Scientist: What surface of the target does this antibody Fv cover?

Colleague: A mostly helical face of a DUF1652 domain-containing protein from Pseudomonadaceae, along with a neighbouring loop and strand. It mixes hydrophobic and charged side chains. All the structures and binding effects we discuss are computed, not measured.

Scientist: The target sequence is: MLSTLELRHIIESAFLPLECTCKAVAEDCLSITIMNNGKTQLHVANVNPSVLIDSNSINRLIADIKSELSLTETRGAQVINRNH

The starting Fv is: VH: EVQLQESGPSLVKPSQTLSLTCSVTGDSIEFIAWSWIRKFPGNKLEYMGYINYQDQTFYHPSLKSRISITRDTSKNQYYLQLNSVTTEDTATYYCARYIFDYWGQGTSVTVSS VL: DIVLTQSPATLSVTPGDSVSLSCRASQSVSSKLHWYQQKSHESPRLLIKYTSERESGIPSRFSGSGSGTDFTLSINSVETEDFGMYFCQQNRIAPFTFGGGTKLEIK

The two are predicted to dock like this:
Amino acid sequence: MLSTLELRHIIESAFLPLECTCKAVAEDCLSITIMNNGKTQLHVANVNPSVLIDSNSINRLIADIKSELSLTETRGAQVINRNH
Amino acid sequence: EVQLQESGPSLVKPSQTLSLTCSVTGDSIEFIAWSWIRKFPGNKLEYMGYINYQDQTFYHPSLKSRISITRDTSKNQYYLQLNSVTTEDTATYYCARYIFDYWGQGTSVTVSS
Amino acid sequence: DIVLTQSPATLSVTPGDSVSLSCRASQSVSSKLHWYQQKSHESPRLLIKYTSERESGIPSRFSGSGSGTDFTLSINSVETEDFGMYFCQQNRIAPFTFGGGTKLEIK
């Protein structure tokens, strides 16, 4: 089972070369901030690490975030909530 | 706990290819990014590159034409190839996990005729 | 490439002294600045990650602070096992880079 630190590192490395910071926040959640040129481009709140149990679930999260990230090119910076 | 160990030749001739293996125990290399770093005589550290869980790689621009990083998740190993070495590639080579929270012991490689 | 400049190059102290080591980046690395200790004939050891997060097992006398381009590693009441090299490293922008190091030595 992946630790919270390991999940943070997987997520951060998936968005290189963009700056991505994944933080553990209160109540066992992760927040993910993706920046471009020093400005927040996407912020993903309330990511539940307990559902990130295997490669498929992690890849799905990353793919969803990459899809949202591409939409910010036309809509501007966004904050999304993954509350389940 | 998590342990990384470098293996490979300690002496390589100029123009040959340096090949190193990092064997990992206590963690699966399937996830995270796994890196190669080298330390030159004089204590200068150079980040060489990584391979991540999606098999995406990054290579230092000064090495990009000569370097290859690959992995074999079934063996829990990842690898460095550095082609066309010169004496300037003499260094201690380390493998390390992403933000370098775990490092191998290092393997000294001398490039000399 | 982001250049990390560490100062001083050498710091000579007596056990029990408190010290601060500086790392300055040529452009912002946000909070993605990490500190390592390396003793003779050993691999580097992570001390502080993400500017101020102490790695598990690292004594509380080590602390990190700073942001953007200016970072500090503080060692409160240096102990004899603390002597060695200290490196900063950034992973905001590839290629990731290391500072030139500060040698902490006994006076």

We number sequentially along each chain. Binder residues are marked heavy or light, and the rest belong to the target. True or false: heavy E30I/I32V with light Y50Q/R92S is predicted to cost some binding.

Colleague: True, predicted binding drops, so the starting design stays as the reference, our best so far. In it, heavy E30 grazes target S55 and heavy I32 rests on H9 and I10. Light Y50 hydrogen-bonds to target E12, and light R92 forms a salt bridge with E19. The mutant has no reliable pose, and no single edit can be blamed.

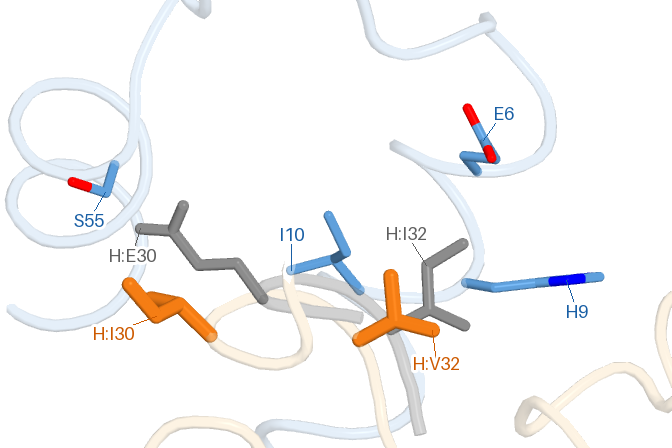
Heavy E30I/I32V is shown near target E6, H9, I10 and S55, with old side chains gray, new ones orange and target residues blue. The close-ups each come from a single predicted structure, whose polar contacts are dashed; a bond that most other predictions lack is treated as absent in the text.

Scientist: Does heavy I99P show enhanced predicted affinity over the reference?

Colleague: No, it is predicted to be diminished. This CDR-H3 isoleucine lies against target H9, and the proline mutant cannot be placed confidently. Proline restricts the backbone, which may not suit the loop in this design.

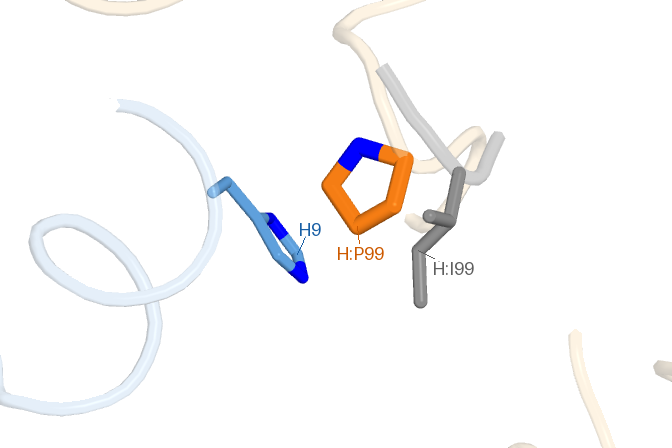
Heavy I99P is laid onto the earlier design's pose beside target H9.

Scientist: How would modelled binding shift with light R92H?

Colleague: It is expected to weaken. The CDR-L3 arginine pairs with E19 on the target's strand. Histidine is shorter and mostly neutral, so it probably cannot keep that salt bridge, though its pose is uncertain.

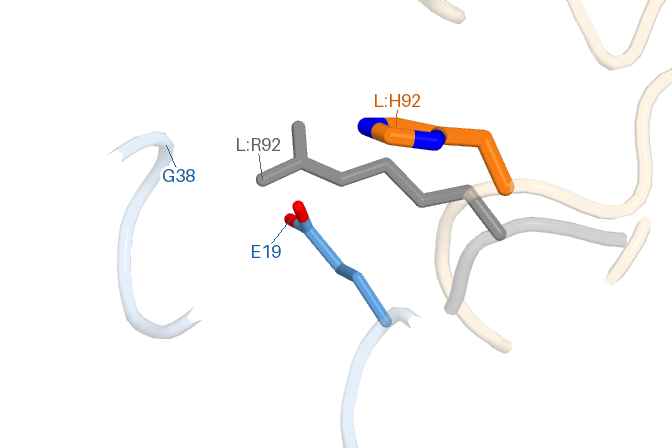
Light R92H is shown with target E19 and G38.

Scientist: I wonder whether heavy W34H makes a weaker predicted binder.

Colleague: A stronger one, in fact, by prediction, and it becomes the reference. Neither side chain at this CDR-H1 position touches the target steadily, so the contacts do not explain the gain. The smaller ring may act indirectly on how the loop sits.

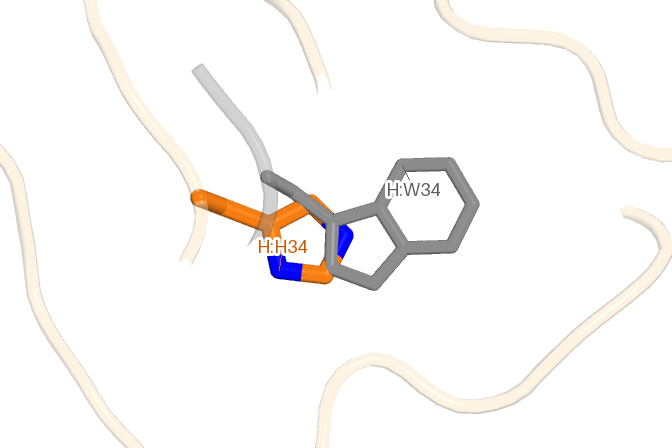
Heavy W34H is shown with no target residue close enough to draw.

Scientist: Tell me if heavy A33S with light Y50R/R92Y/F96H compromises predicted binding.

Colleague: Yes, predicted binding suffers badly. In the reference, heavy A33 just brushes target S13, light Y50 engages R8 and E12, light R92 pairs with E19, and light F96 covers L16. No dependable pose emerges for the mutant. Polar and hydrophobic contacts are both at stake, and this mutant cannot separate them.

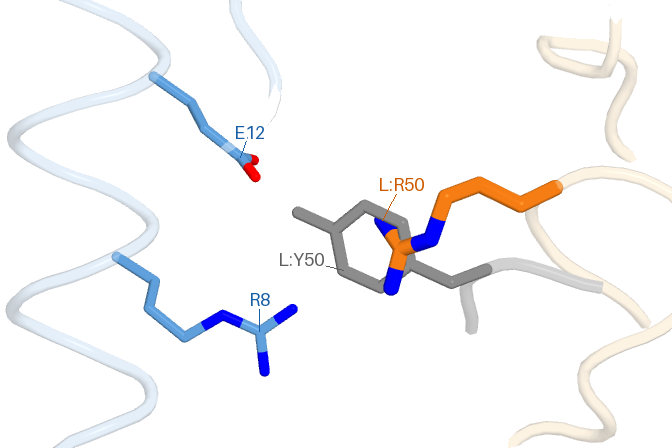
Light Y50R, from the combined mutant, is shown with target R8 and E12.

Scientist: True or false: light Y50R alone is expected to cost binding.

Colleague: True, and the predicted loss is large. The CDR-L2 tyrosine lies against target R8 and E12 and hydrogen-bonds to E12, whereas the mutant has no settled pose. Arginine might seem a good partner for E12, but it removes the ring and probably brings positive charge close to R8.

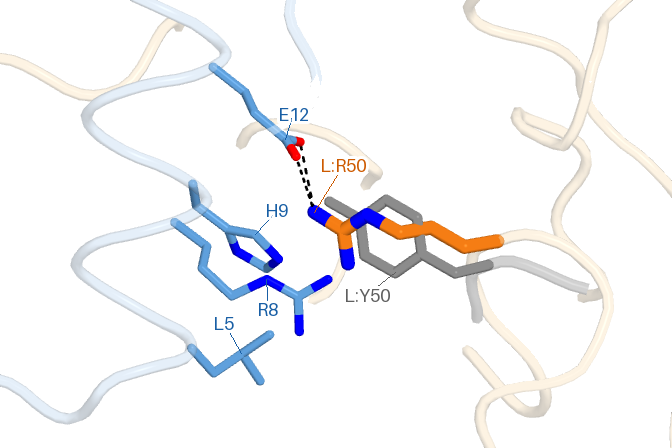
Light Y50R is shown with target L5, R8, H9 and E12.

Scientist: Does heavy Y53H/F100L with light S30N/F96W enhance computed affinity?

Colleague: No, computed affinity is diminished. Heavy Y53, in CDR-H2, touches target A14 and I62, while histidine keeps only A14. Heavy Y98 also stops packing against E12. Light N30 gains a hydrogen bond to E19, light W96 still covers L16, and heavy position 100 has no steady contact either way. The lost packing may outweigh the new bond, but no edit is isolated.

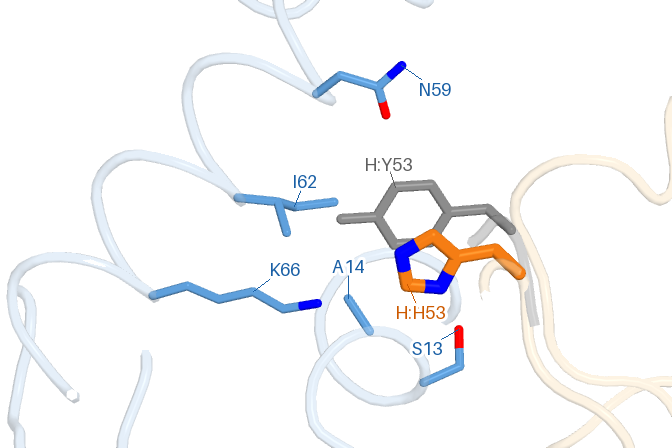
Heavy Y53H is shown with target S13, A14, N59, I62 and K66.

Scientist: How would predicted binding shift if the binder took on light Y50K?

Colleague: It is expected to weaken sharply. The tyrosine's contacts with target R8 and E12 give way to an unresolved pose. Lysine fares like arginine, suggesting that a flexible positive side chain cannot replace the ring and hydroxyl.

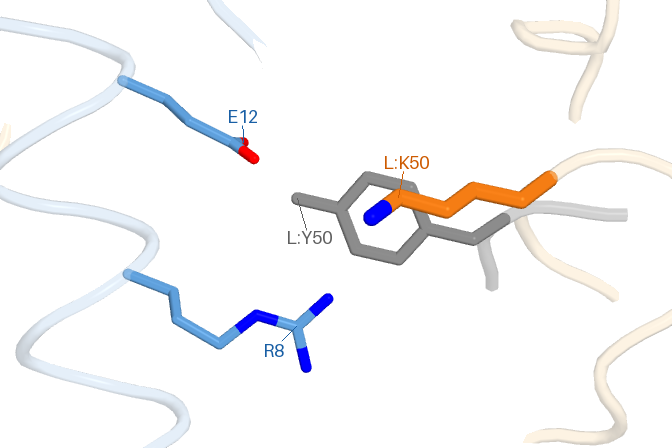
Light Y50K is shown with target R8 and E12.

Scientist: Might you tell me whether heavy F31L/N52G/F58Y with light A94V makes a weaker predicted binder?

Colleague: Not weaker; it is predicted to be far stronger, and all four edits join heavy W34H in the reference. Light V94, in CDR-L3, reaches target P17, a hydrophobic contact that alanine lacks. Heavy L31, in CDR-H1, keeps the phenylalanine's contacts with I10 and I58 but not those with S55 and N59. Heavy G52 gives up a faint touch on S13 and A14, and heavy position 58 has no steady contact before or after.

Nearby, heavy Y53 gains a hydrogen bond to target N59 and leans on K66, while heavy Q54 loses its bond to K66. Light Y50 picks up H9. Glycine may let CDR-H2 settle more closely, but the credit belongs to the set.

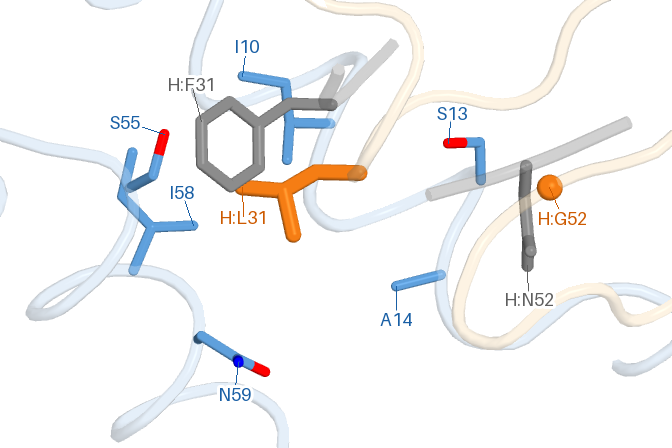
Heavy F31L/N52G is shown with target I10, S13, A14, S55, I58 and N59.

Scientist: Tell me if heavy A33L compromises modelled binding.

Colleague: Yes, modelled binding is compromised. The backbone of this CDR-H1 alanine hydrogen-bonds to target S13. Leucine packs against S13 instead, while heavy Y98 loses L16 and light V94 loses P17. The extra bulk probably nudges the binder away from the target's loop.

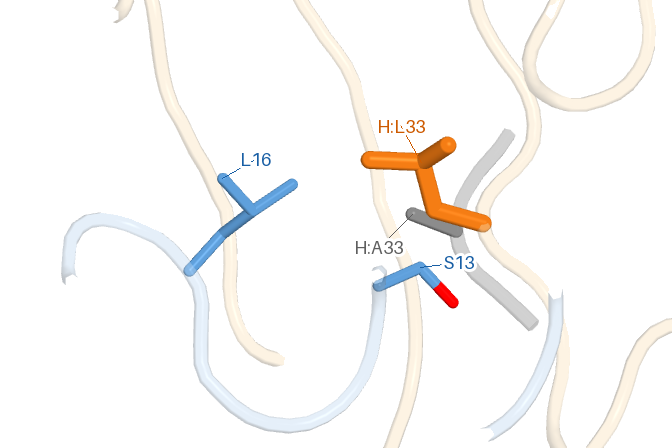
Heavy A33L is shown with target S13 and L16.

Scientist: True or false: heavy I32D would cost some predicted binding.

Colleague: True, binding is predicted to fall. Isoleucine rests on target H9 and I10. Aspartate keeps I10 and adds a hydrogen bond to S13, but loses H9, as does light Y50. That bond probably cannot repay the lost packing and the cost of partly burying a charge.

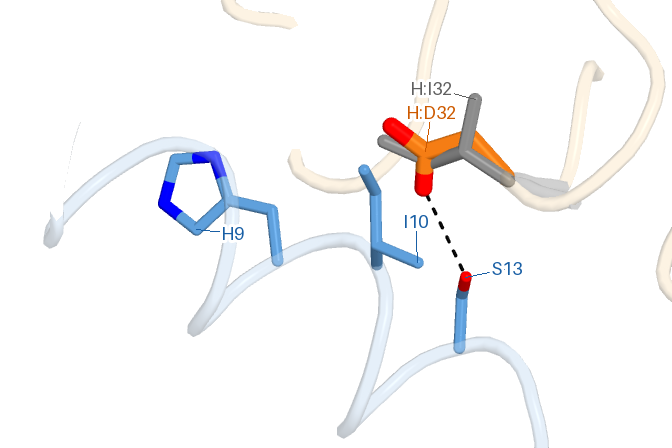
Heavy I32D is shown with target H9, I10 and S13.

Scientist: Does heavy Y98W show enhanced predicted affinity?

Colleague: No, predicted affinity is greatly diminished. This CDR-H3 tyrosine fits among target H9, E12, S13 and L16 and hydrogen-bonds to E12. Tryptophan keeps the others but loses E12 entirely, and light Y50 loses H9. The tyrosine's size and hydroxyl both appear to matter.

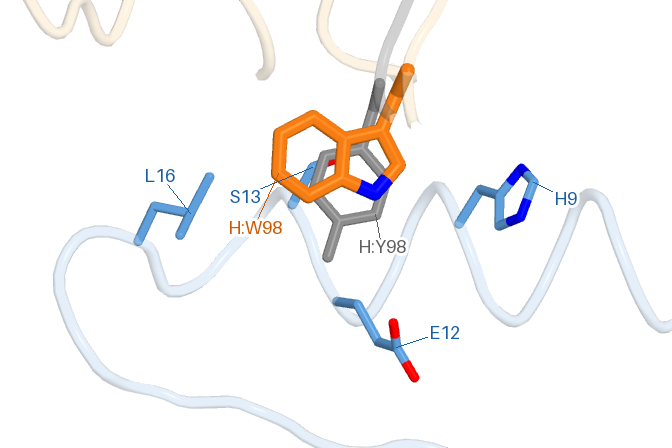
Heavy Y98W is shown with target H9, E12, S13 and L16.

Scientist: How would computed binding shift with heavy Y98R?

Colleague: It is expected to weaken greatly. Arginine could in principle pair with target E12, but no trustworthy pose replaces the tyrosine's fit. An opposite charge seems insufficient where a ring also has to cover H9 and L16.

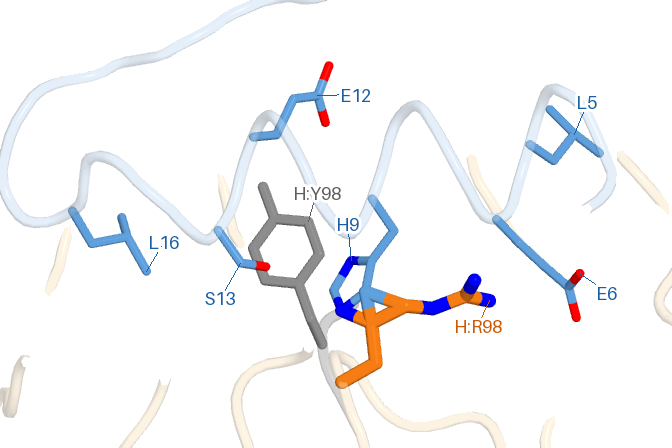
Heavy Y98R is shown with target L5, E6, H9, E12, S13 and L16.

Scientist: I wonder whether heavy I99P makes the current reference a weaker predicted binder.

Colleague: It is predicted to be stronger this time, and the edit is carried forward. Proline touches target H9 as isoleucine does, while light K49 loses L5 and light Y50 loses H9, so the contacts do not explain the gain. The edits adopted since the start may favor a loop shape that proline can stabilize.

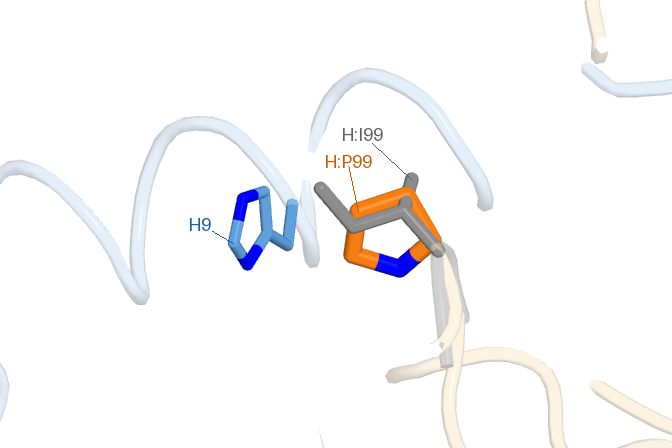
Heavy I99P is shown with target H9.

Scientist: Tell me if heavy Y98E compromises predicted binding.

Colleague: Yes, the predicted damage is severe. The mutant cannot be positioned reliably. Glutamate removes the ring that spans target H9 to L16, and it probably repels E12, the tyrosine's hydrogen-bond partner.

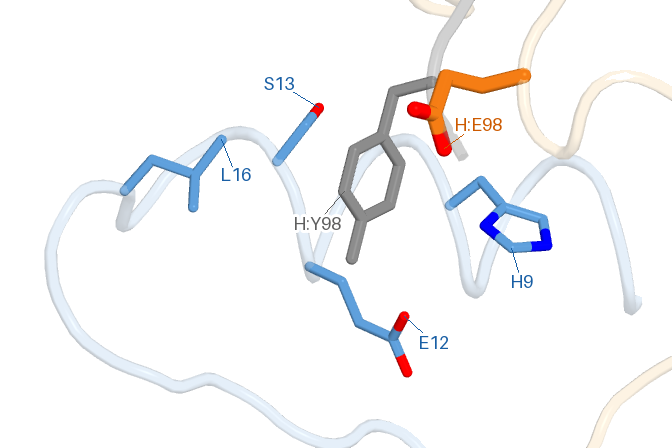
Heavy Y98E is shown with target H9, E12, S13 and L16.

Scientist: True or false: heavy I32W is expected to cost binding.

Colleague: True, much of the predicted binding is lost. Tryptophan keeps target H9 and I10 and adds E6. However, heavy A33 loses its backbone bond to S13, and heavy Y53 neither touches nor bonds to N59. The large ring probably displaces its neighbours.

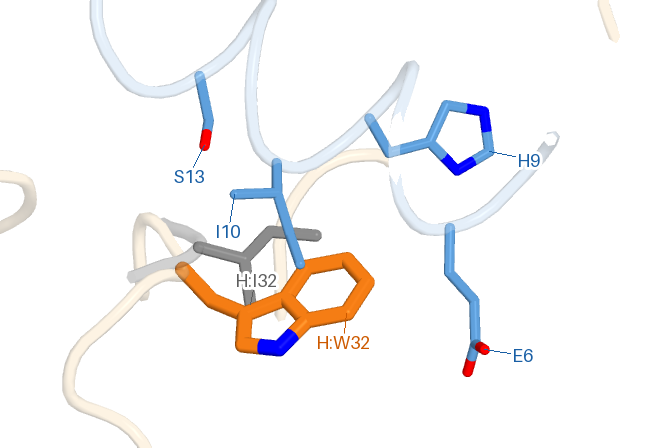
Heavy I32W is shown with target E6, H9, I10 and S13.

Scientist: Which design comes out best overall?

Colleague: The one with heavy F31L/W34H/N52G/F58Y/I99P and light A94V. It is predicted to bind far better than the start, with a confidently modelled interface.

Its sequence is: VH: EVQLQESGPSLVKPSQTLSLTCSVTGDSIELIAHSWIRKFPGNKLEYMGYIGYQDQTYYHPSLKSRISITRDTSKNQYYLQLNSVTTEDTATYYCARYPFDYWGQGTSVTVSS VL: DIVLTQSPATLSVTPGDSVSLSCRASQSVSSKLHWYQQKSHESPRLLIKYTSERESGIPSRFSGSGSGTDFTLSINSVETEDFGMYFCQQNRIVPFTFGGGTKLEIK

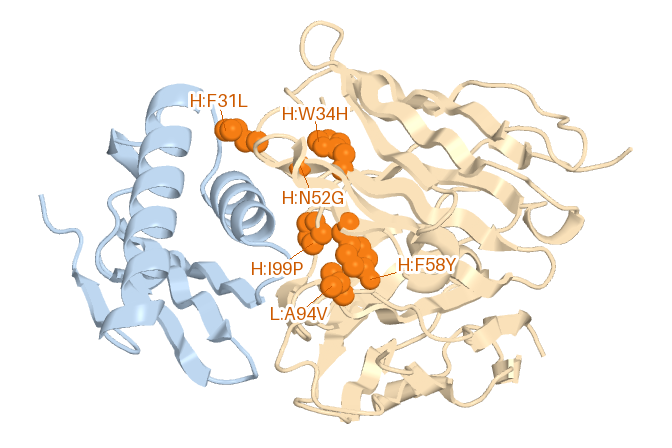
The final complex is shown with the target pale blue, the binder pale orange and the side chains that differ from the start as orange spheres.

Scientist: So what does this target want from a binder?

Colleague: The predictions favor tyrosines at heavy 98 and light 50, each laying a ring on the helix and hydrogen-bonding to target E12. Beside them, they favor a moderate hydrophobic side chain at heavy 32 against H9 and I10, a small one at heavy 33 near S13, and arginine at light 92 for E19.

The best model also pairs light K32 with target E12 and light E53 with R8. Heavy L31 covers I10 and I58, heavy Y53 lies along N59, I62 and K66, heavy Y50 and light F96 cover L16, and light V94 meets P17, although none of these is tested alone. Histidine is favored over tryptophan at heavy 34, while proline at heavy 99 helps only in the edited background.

The predictions argue against charged replacements for the two central tyrosines, aspartate at heavy 32, and extra bulk at heavy 32, 33 or 98. Here, an added contact is a poor trade when it disturbs the packing and hydrogen bonds around it.